Editing a minibinder against RimP

The target was ribosome maturation factor RimP from Novosphingobium aromaticivorans.

Target sequence: MTDIARIIEVVEPEAKALGFDLVRVRYFKGGEIGDEEHTLQIMAERPDTGQLVIEDCAALSRRVSDRFDELEEAGDVLIEDAYRLEVSSPGIDRPLTRAKDFAAWIGHEARVELSELLDNRKRFRGELKGFDAETQAISIEDDGVVFEVPFDLVSNAKLILTDKLIAASRPLDTSGADEILEEQED

Starting binder sequence: MKKKKKKRRRRRRIFIWKLYFGFRLIIFMVNENKGTLEIYERERNRNGEYGELILIEEKEIEYR

Folding the sequences together gives this model.
Amino acid sequence: MTDIARIIEVVEPEAKALGFDLVRVRYFKGGEIGDEEHTLQIMAERPDTGQLVIEDCAALSRRVSDRFDELEEAGDVLIEDAYRLEVSSPGIDRPLTRAKDFAAWIGHEARVELSELLDNRKRFRGELKGFDAETQAISIEDDGVVFEVPFDLVSNAKLILTDKLIAASRPLDTSGADEILEEQED
Amino acid sequence: MKKKKKKRRRRRRIFIWKLYFGFRLIIFMVNENKGTLEIYERERNRNGEYGELILIEEKEIEYR
């Protein structure tokens, strides 16, 4: 009954208003924190850094929560059940969910899973070699062989944490997280 | 036991904030004036392989 597309329509303007790009929205039960609770996960990033700081998470959480409350008061209930509202930055081994993600990370290793078999294969692991904007085809080299896979068939993809990726992921700004921790412990 | 919220009132939600910093994942879980902080670090063996996230610190936090 939960309509992810509708949730994205509501959430994306709120993220944009704060200067963030929306990476992924998921609605699921369980996960790292709770086994029986639903979670609405909003993954977002600042486009210039690919990161968020703790204040960004707090701000987006409040904006989304307030907006959902406004809609519910007007009779538009997006999620009926109780749920936790999660805002997350992408990790270094980030999900690849948009066509531009596959173009941006050429030269890095990724894991790609398709929604159906393509020539008896649905999982690929290796270096991203290219992205063709006209055909929407991803080129990925798996064990020395380059495969061409349609972006539209991708059901799950993420970067693989390698030394090359770590080296390209220069120092993350942790100053906001440290400051928030100190204030909350007071 | 969870359930319902009211149309006239602001719905109280538990917030989860996840921040990835290099090899660490920091998770805040906030409920009203209390919460928890967990810090995870990715294991790396001597061969340079990257493993699972391991909880290295957990504490309760409170703010008003």

All structures and binding outcomes described here were computed predictions, not measurements.

The first step applied Arg13Asn + Lys18Gln to the starting design, which served as the baseline. Binder Arg13 had hydrogen-bonded to target Ser65 and Tyr83 and paired with Asp69, while binder Lys18 had formed salt bridges with target Glu32 and Glu86. With these edits, the predicted hold on the target loosened greatly, and they were discarded. The binder could no longer be placed reliably, so there were no new contacts to inspect. Removing positive charges that faced acidic residues was a plausible cause, though neither edit could be blamed alone.

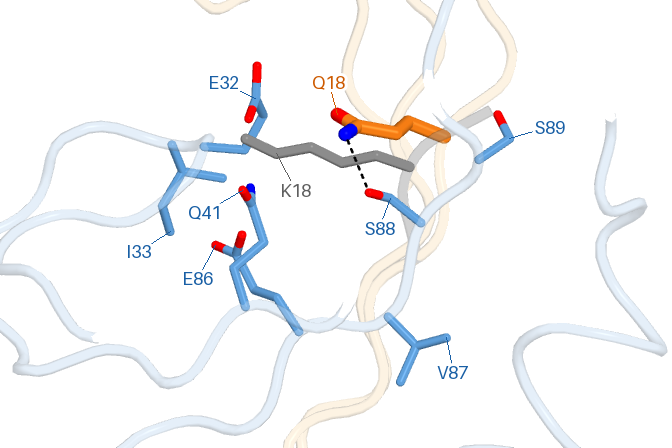
Lys18Gln, with the old side chain in gray, the new one in orange, and target residues including Glu32, Glu86 and Ser88 in blue. These views use one predicted model apiece and draw its polar contacts as dashes; the discussion ignores those that don't recur across predictions.

Step two made Arg13Trp + Phe15Asn. Binder Arg13 had reached target Ser65, Asp69 and Tyr83, and Phe15, on the binder's first strand, had rested against target Ser61, Ser65 and Leu85. The prediction flagged a possible affinity loss, and the baseline stood. The tryptophan turned to target Glu37 and Arg84, while the asparagine only grazed Ser61 and Leu85. A small polar group probably filled the space between the target's helix and strand less well than a phenyl ring.

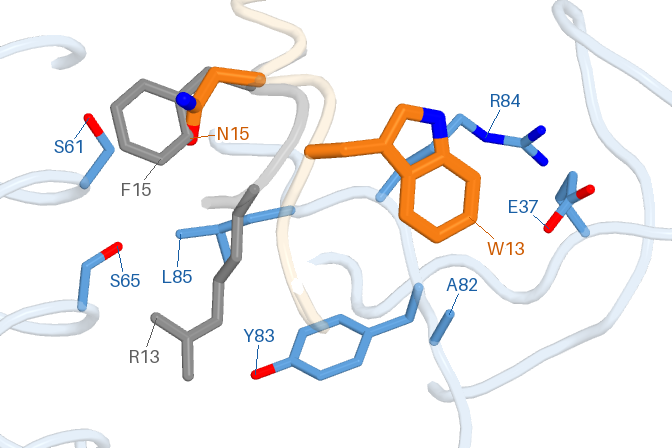
Arg13Trp + Phe15Asn near target Glu37, Ser61, Ser65, Arg84 and Leu85.

Step three tried Leu19Lys + Phe23Trp. Binder Leu19 had nestled among target Leu52, Val53, Ile54 and Cys57, and binder Phe23 had touched target Ile166 from a loop. Computed binding was weaker, so the pair was dropped. The binder shifted, its lysine hydrogen-bonding to target Gln51 and the Leu52 backbone and its tryptophan covering Leu161 and Ile166. Placing a charge in a hydrophobic patch seemed the likelier cost.

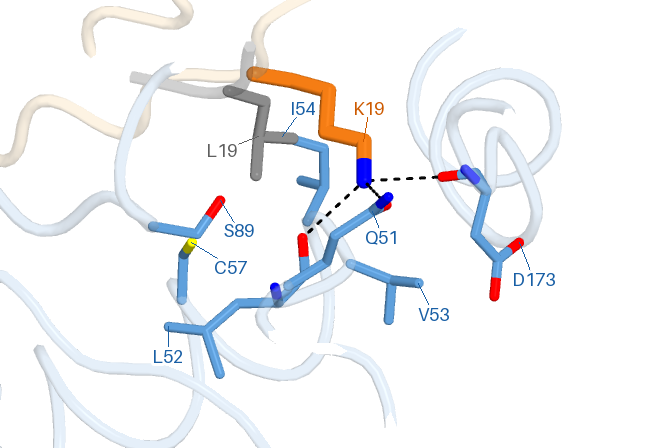
Leu19Lys among target Gln51, Leu52, Val53, Ile54 and Cys57.

Step four introduced Lys4Arg + Arg11Lys in the binder's opening loop. Lys4 had no lasting partner, whereas Arg11 had paired with target Glu72 and hydrogen-bonded to Asp69 and the backbone of Ile79 and Asp81. The edited binder was expected to bind about equally well and was not adopted. Its Lys11 retained only the salt bridge, suggesting that a positive charge was enough there in this design.

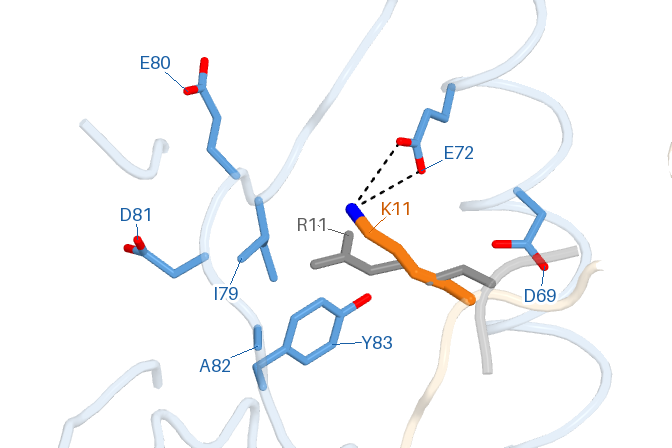
Arg11Lys beside target Asp69, Glu72, Ile79 and Asp81.

Step five combined Lys5His + Lys18Trp. Binder Lys5 had made no stable contact, but Lys18 had both its salt bridges and backbone hydrogen bonds to target Val87 and Ser89. The modelled hold loosened, and the baseline was kept. In a shifted pose, the tryptophan merely leaned on target Glu32, and the histidine found no partner. Losing both charge pairing and strand pairing at position 18 probably accounted for the decline.

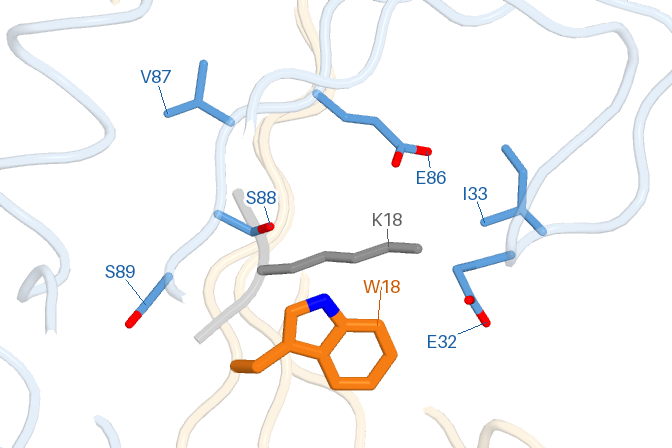
Lys18Trp near target Glu32, Glu86, Val87 and Ser89.

In step six the edits were Arg13Lys + Arg44His. Binder Arg13 had engaged target Ser65, Asp69 and Tyr83, and binder Arg44 had paired with target Asp163. The calculation indicated little effect on affinity, leaving the baseline in place. Neither new residue held a contact, although binder Lys59 picked up target Leu181. Arg13 thus appeared more dispensable than its contacts implied, which shifted suspicion in the first two steps toward Lys18Gln and Phe15Asn.

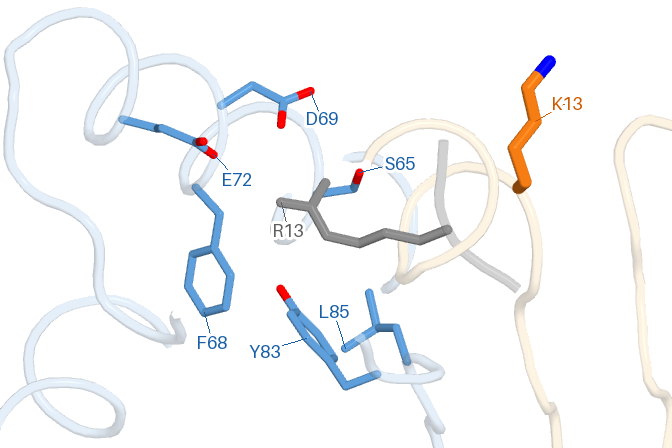
Arg13Lys beside target Ser65, Asp69 and Tyr83.

Step seven made Phe23Ile + Arg44Phe, at binder loop positions that had touched target Ile166 and Asp163, respectively. Computed binding was essentially unaltered, and the edits were set aside. The isoleucine brushed target Ile92, and the phenylalanine had no regular partner. The original contacts of these loops apparently contributed little.

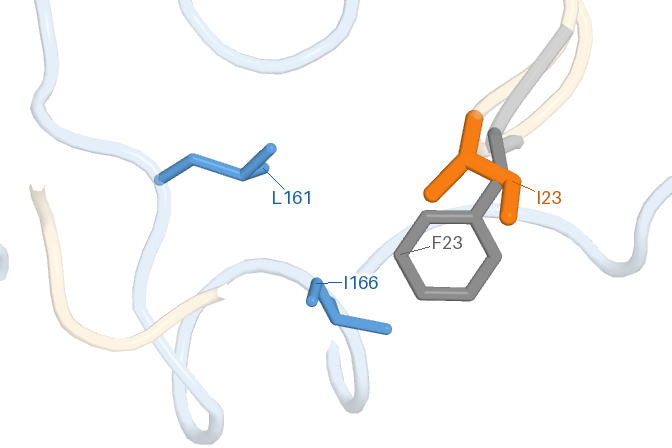
Phe23Ile with target Leu161 and Ile166.

Step eight tested Ile14Tyr + Phe28Tyr. Binder Ile14 had lain against target Arg84 and paired its backbone with Leu85. Phe28, on the binder's second strand, had contacted target Ile54, Ile180 and Leu181. The binder was predicted to bind better, and this design became the baseline. Its Tyr14 preserved the old contacts, and Tyr28 kept only target Ile54. Nearby, binder Arg11 gained target Val77 and Glu80, while binder Arg13 lost its bonds to target Ser65 and Asp69. That loop rearrangement may have helped, but the tyrosines' own contacts did not explain the gain, and neither could be credited alone.

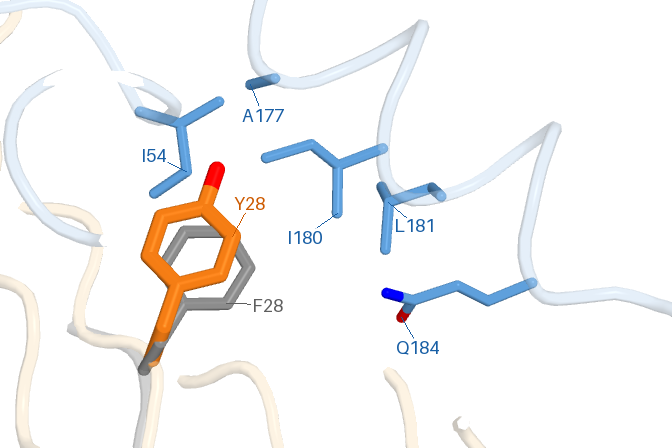
Phe28Tyr with target Ile54, Ile180 and Leu181.

Step nine added Ile27Leu + Glu62Arg to the new baseline. Binder Ile27 had touched target Glu32, and binder Glu62 had lacked a consistent partner. The predicted hold was about unchanged, so neither edit was kept. The leucine made the same contact, while the arginine only skimmed target Glu182 and Glu183, presumably too loosely for the opposite charges to matter.

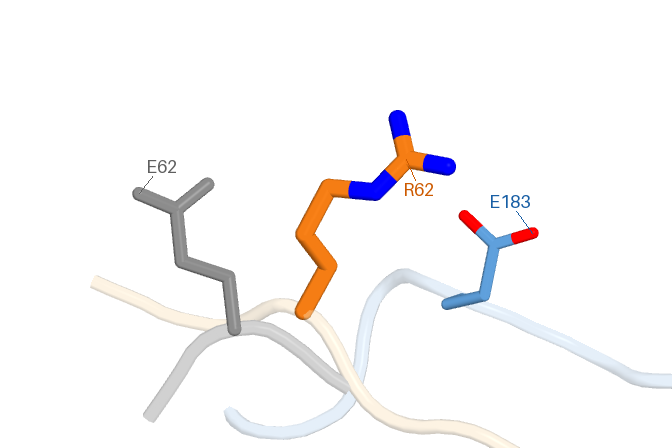
Binder edit Glu62Arg near target Glu183.

Step ten made Glu32Leu + Glu62Asp. The binder's own Glu32 had formed a salt bridge with target Arg62, while binder Glu62 had been unengaged. The prediction flagged a possible affinity gain, and both edits joined the baseline. Neither new side chain stayed in contact with the target. Elsewhere, binder Arg12 gained packing against target Phe68 and a salt bridge with Glu72, as binder Arg13 left target Ala82 and Tyr83. The benefit may therefore have been indirect, since contacts at the edited sites did not account for it.

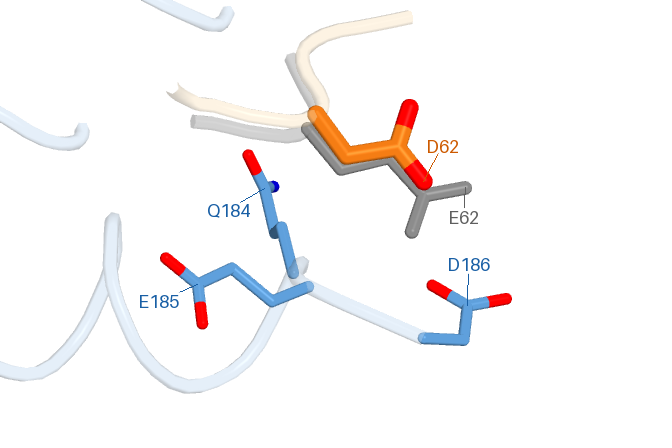
Glu62Asp with target Gln184, Glu185 and Asp186.

Step eleven tried Phe23Leu + Tyr63Trp. Binder Phe23 had met target Ile166, and binder Tyr63 had lain on target Ala58 and Arg62, hydrogen-bonding to the Ala58 backbone. Computed binding stayed much the same, as did the baseline. The leucine reached target Leu161 and Ile166, and the tryptophan kept the helix packing without the hydrogen bond, which suggested that this bond was expendable.

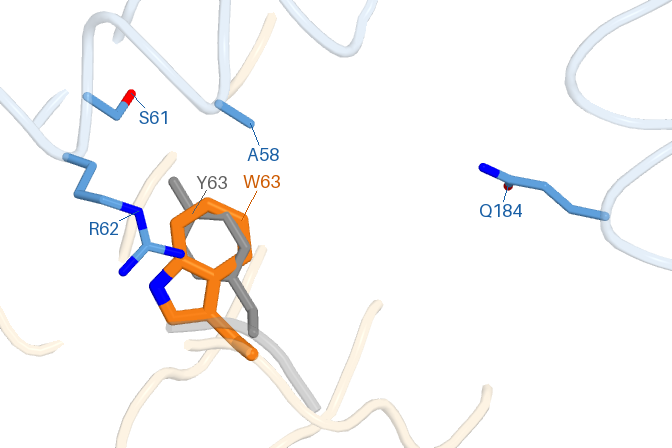
Tyr63Trp beside target Ala58, Ser61 and Arg62.

Step twelve placed Tyr14Trp + Phe21Tyr on the binder's first strand. Tyr14 had contacted target Arg84 and Leu85, while Phe21 had no persistent contact in this baseline. The variant was expected to bind about as well and was not carried forward. The tryptophan reproduced the old contacts, and the new tyrosine met target Leu172 and Thr174. Position 14 seemed to accept several bulky residues, perhaps because its strand pairing used only the backbone.

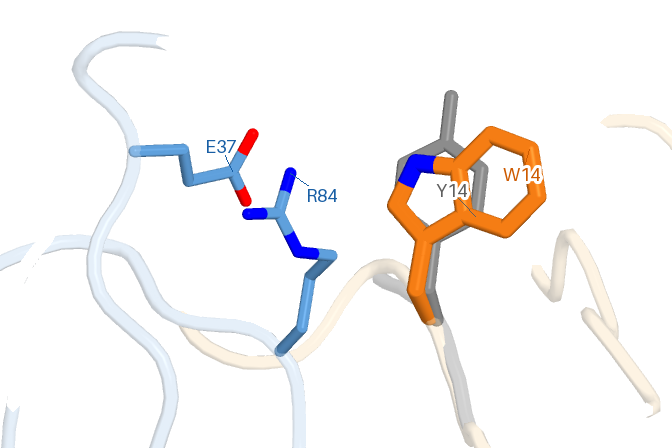
Tyr14Trp near target Glu37 and Arg84.

Step thirteen combined Arg8His + Trp17Lys. Binder Arg8 had only grazed target Glu72, whereas Trp17 had covered Ile54, Cys57 and Ala58 on a target helix and hydrogen-bonded to Ser61. The modelled hold loosened sharply, and the edits were rejected. The binder adopted a different pose, with the lysine bonded to the backbone of target Leu52 and the histidine unengaged. The broad indole ring had probably anchored the binder in a way that a flexible, charged chain could not.

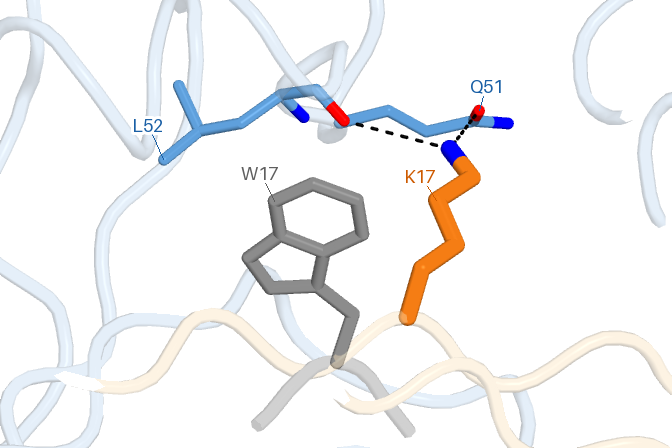
Trp17Lys near target Gln51 and Leu52, with the old binder laid onto the new pose.

Step fourteen made Ile16Phe + Asn45Ile. Binder Ile16 had sat against target Arg84 and Glu86, its backbone paired with Leu85 and Val87, and binder Asn45 had lightly touched target Leu161. The calculation pointed to a possible affinity loss, so the baseline remained. Both replacements kept those contacts, and the phenylalanine added target Ile33. However, binder Tyr40 lost that same isoleucine, and binder Arg11 lost its salt bridge to target Glu80. The larger ring may have displaced a neighbor without improving the fit.

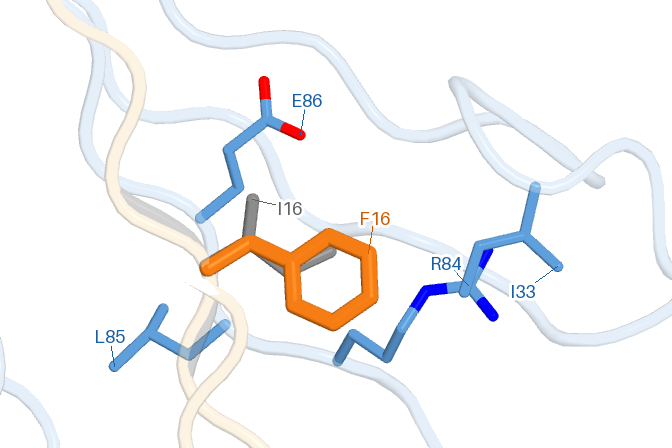
Ile16Phe among target Ile33, Arg84, Leu85 and Glu86.

Step fifteen introduced Arg11Thr + Arg46Trp. By then binder Arg11 had salt bridges to target Glu72 and Glu80, packing against Val77 and Tyr83, and hydrogen bonds to the backbone of Ile79 and Glu80. Binder Arg46 had paired with target Asp163 and touched Ile166. Computed binding weakened, and the pair was discarded. The threonine contacted only target Ala82 and Tyr83, and the tryptophan scarcely reached Asp163. Either loss of charge could have mattered, consistent with the earlier tolerance of lysine at position 11.

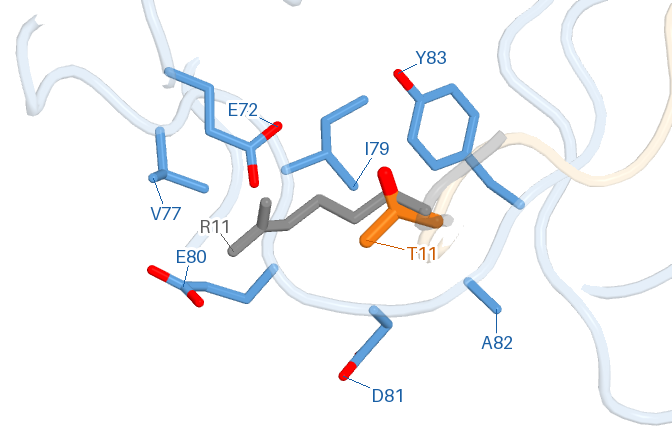
Arg11Thr with target Glu72, Val77, Glu80, Ala82 and Tyr83.

Step sixteen tested Gly22Ala + Arg42His, at binder residues that had made only glancing contact with target Ile92 and Glu32, respectively. The binder was predicted to bind worse, and the baseline stood. Both sites still touched the target faintly, but binder Arg12, Lys18 and Leu19 lost packing against target Phe68, Glu32 and Leu52, in that order. The local contacts offered no explanation, although glycine may have permitted a turn that helped seat the first strand.

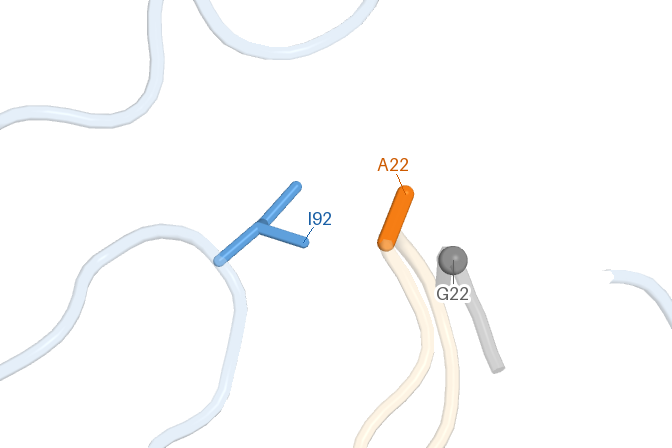
Gly22Ala beside target Ile92.

Step seventeen made Arg8Asp + Lys18Gln. Binder Arg8 had skimmed target Glu72, and binder Lys18 had bridged target Glu32 and Glu86. The predicted hold loosened, and the edits were dropped. The glutamine preserved the backbone pairing and hydrogen-bonded to target Ser88, but the salt bridges were gone. This supported a need for positive charge at position 18, although the aspartate, which found no partner, may also have unsettled the arginine-rich loop.

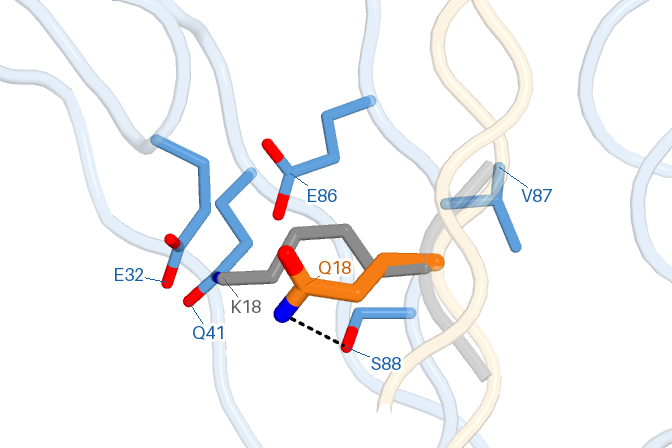
Lys18Gln near target Glu32, Glu86, Val87 and Ser88.

Step eighteen tried Arg12Pro + Trp17Asp. Binder Arg12 had lain among target Ser65, Phe68, Tyr83 and Leu85, with salt bridges to Asp69 and Glu72, while binder Trp17 had covered the target helix around Cys57. The prediction flagged a possible large affinity loss, and the baseline was retained. The proline rested on target Tyr83, Arg84 and Leu85, the aspartate kept only Ile54 and Cys57, and binder Arg11 lost its salt bridges as well. Disrupted charge pairing and an acid on a hydrophobic surface probably both contributed.

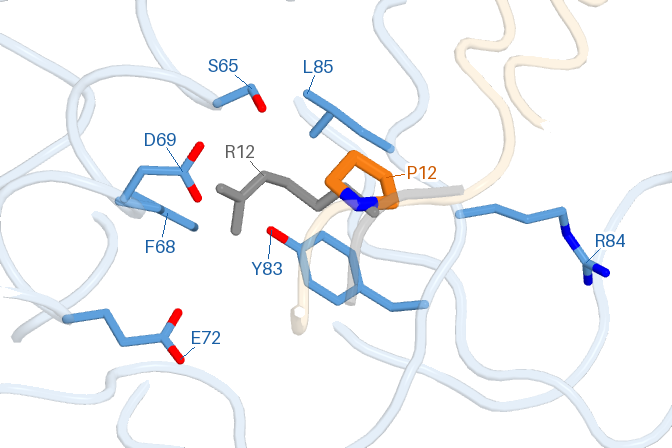
Arg12Pro among target Ser65, Phe68, Asp69, Glu72, Tyr83 and Leu85.

The best design came from step ten. It carried Ile14Tyr + Phe28Tyr + Glu32Leu + Glu62Asp and was predicted to bind far better than the start, with a confidently modelled interface.

Final binder sequence: MKKKKKKRRRRRRYFIWKLYFGFRLIIYMVNLNKGTLEIYERERNRNGEYGELILIEEKEIDYR

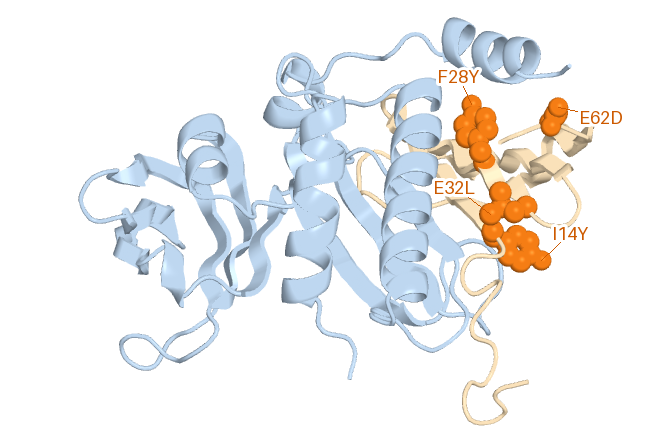
The whole final complex, with the target in pale blue, the binder in pale orange and the side chains that differ from the start as orange spheres.

Overall, the predictions favored a binder strand, residues 14 to 20, whose backbone paired with target Leu85, Val87 and Ser89. On one face, binder Phe15, Trp17 and Leu19 supplied large hydrophobic side chains to the target surface from Leu52 to Ser65. On the other, the preferred residues were a bulky one such as tyrosine or tryptophan at 14, isoleucine over phenylalanine at 16, and lysine at 18 to meet target Glu32 and Glu86. Ahead of the strand, positive side chains at binder positions 11 and 12 suited target Asp69, Glu72 and Glu80.

Binder positions 23, 27, 44, 62 and 63 tolerated the replacements tried. Because edits came in pairs, these individual preferences remained inferences. The predictions argued against charged residues at binder positions 17 and 19, a small polar residue at 15, the removal of positive charge at 11, 12 or 18 and, more tentatively, the replacement of Gly22.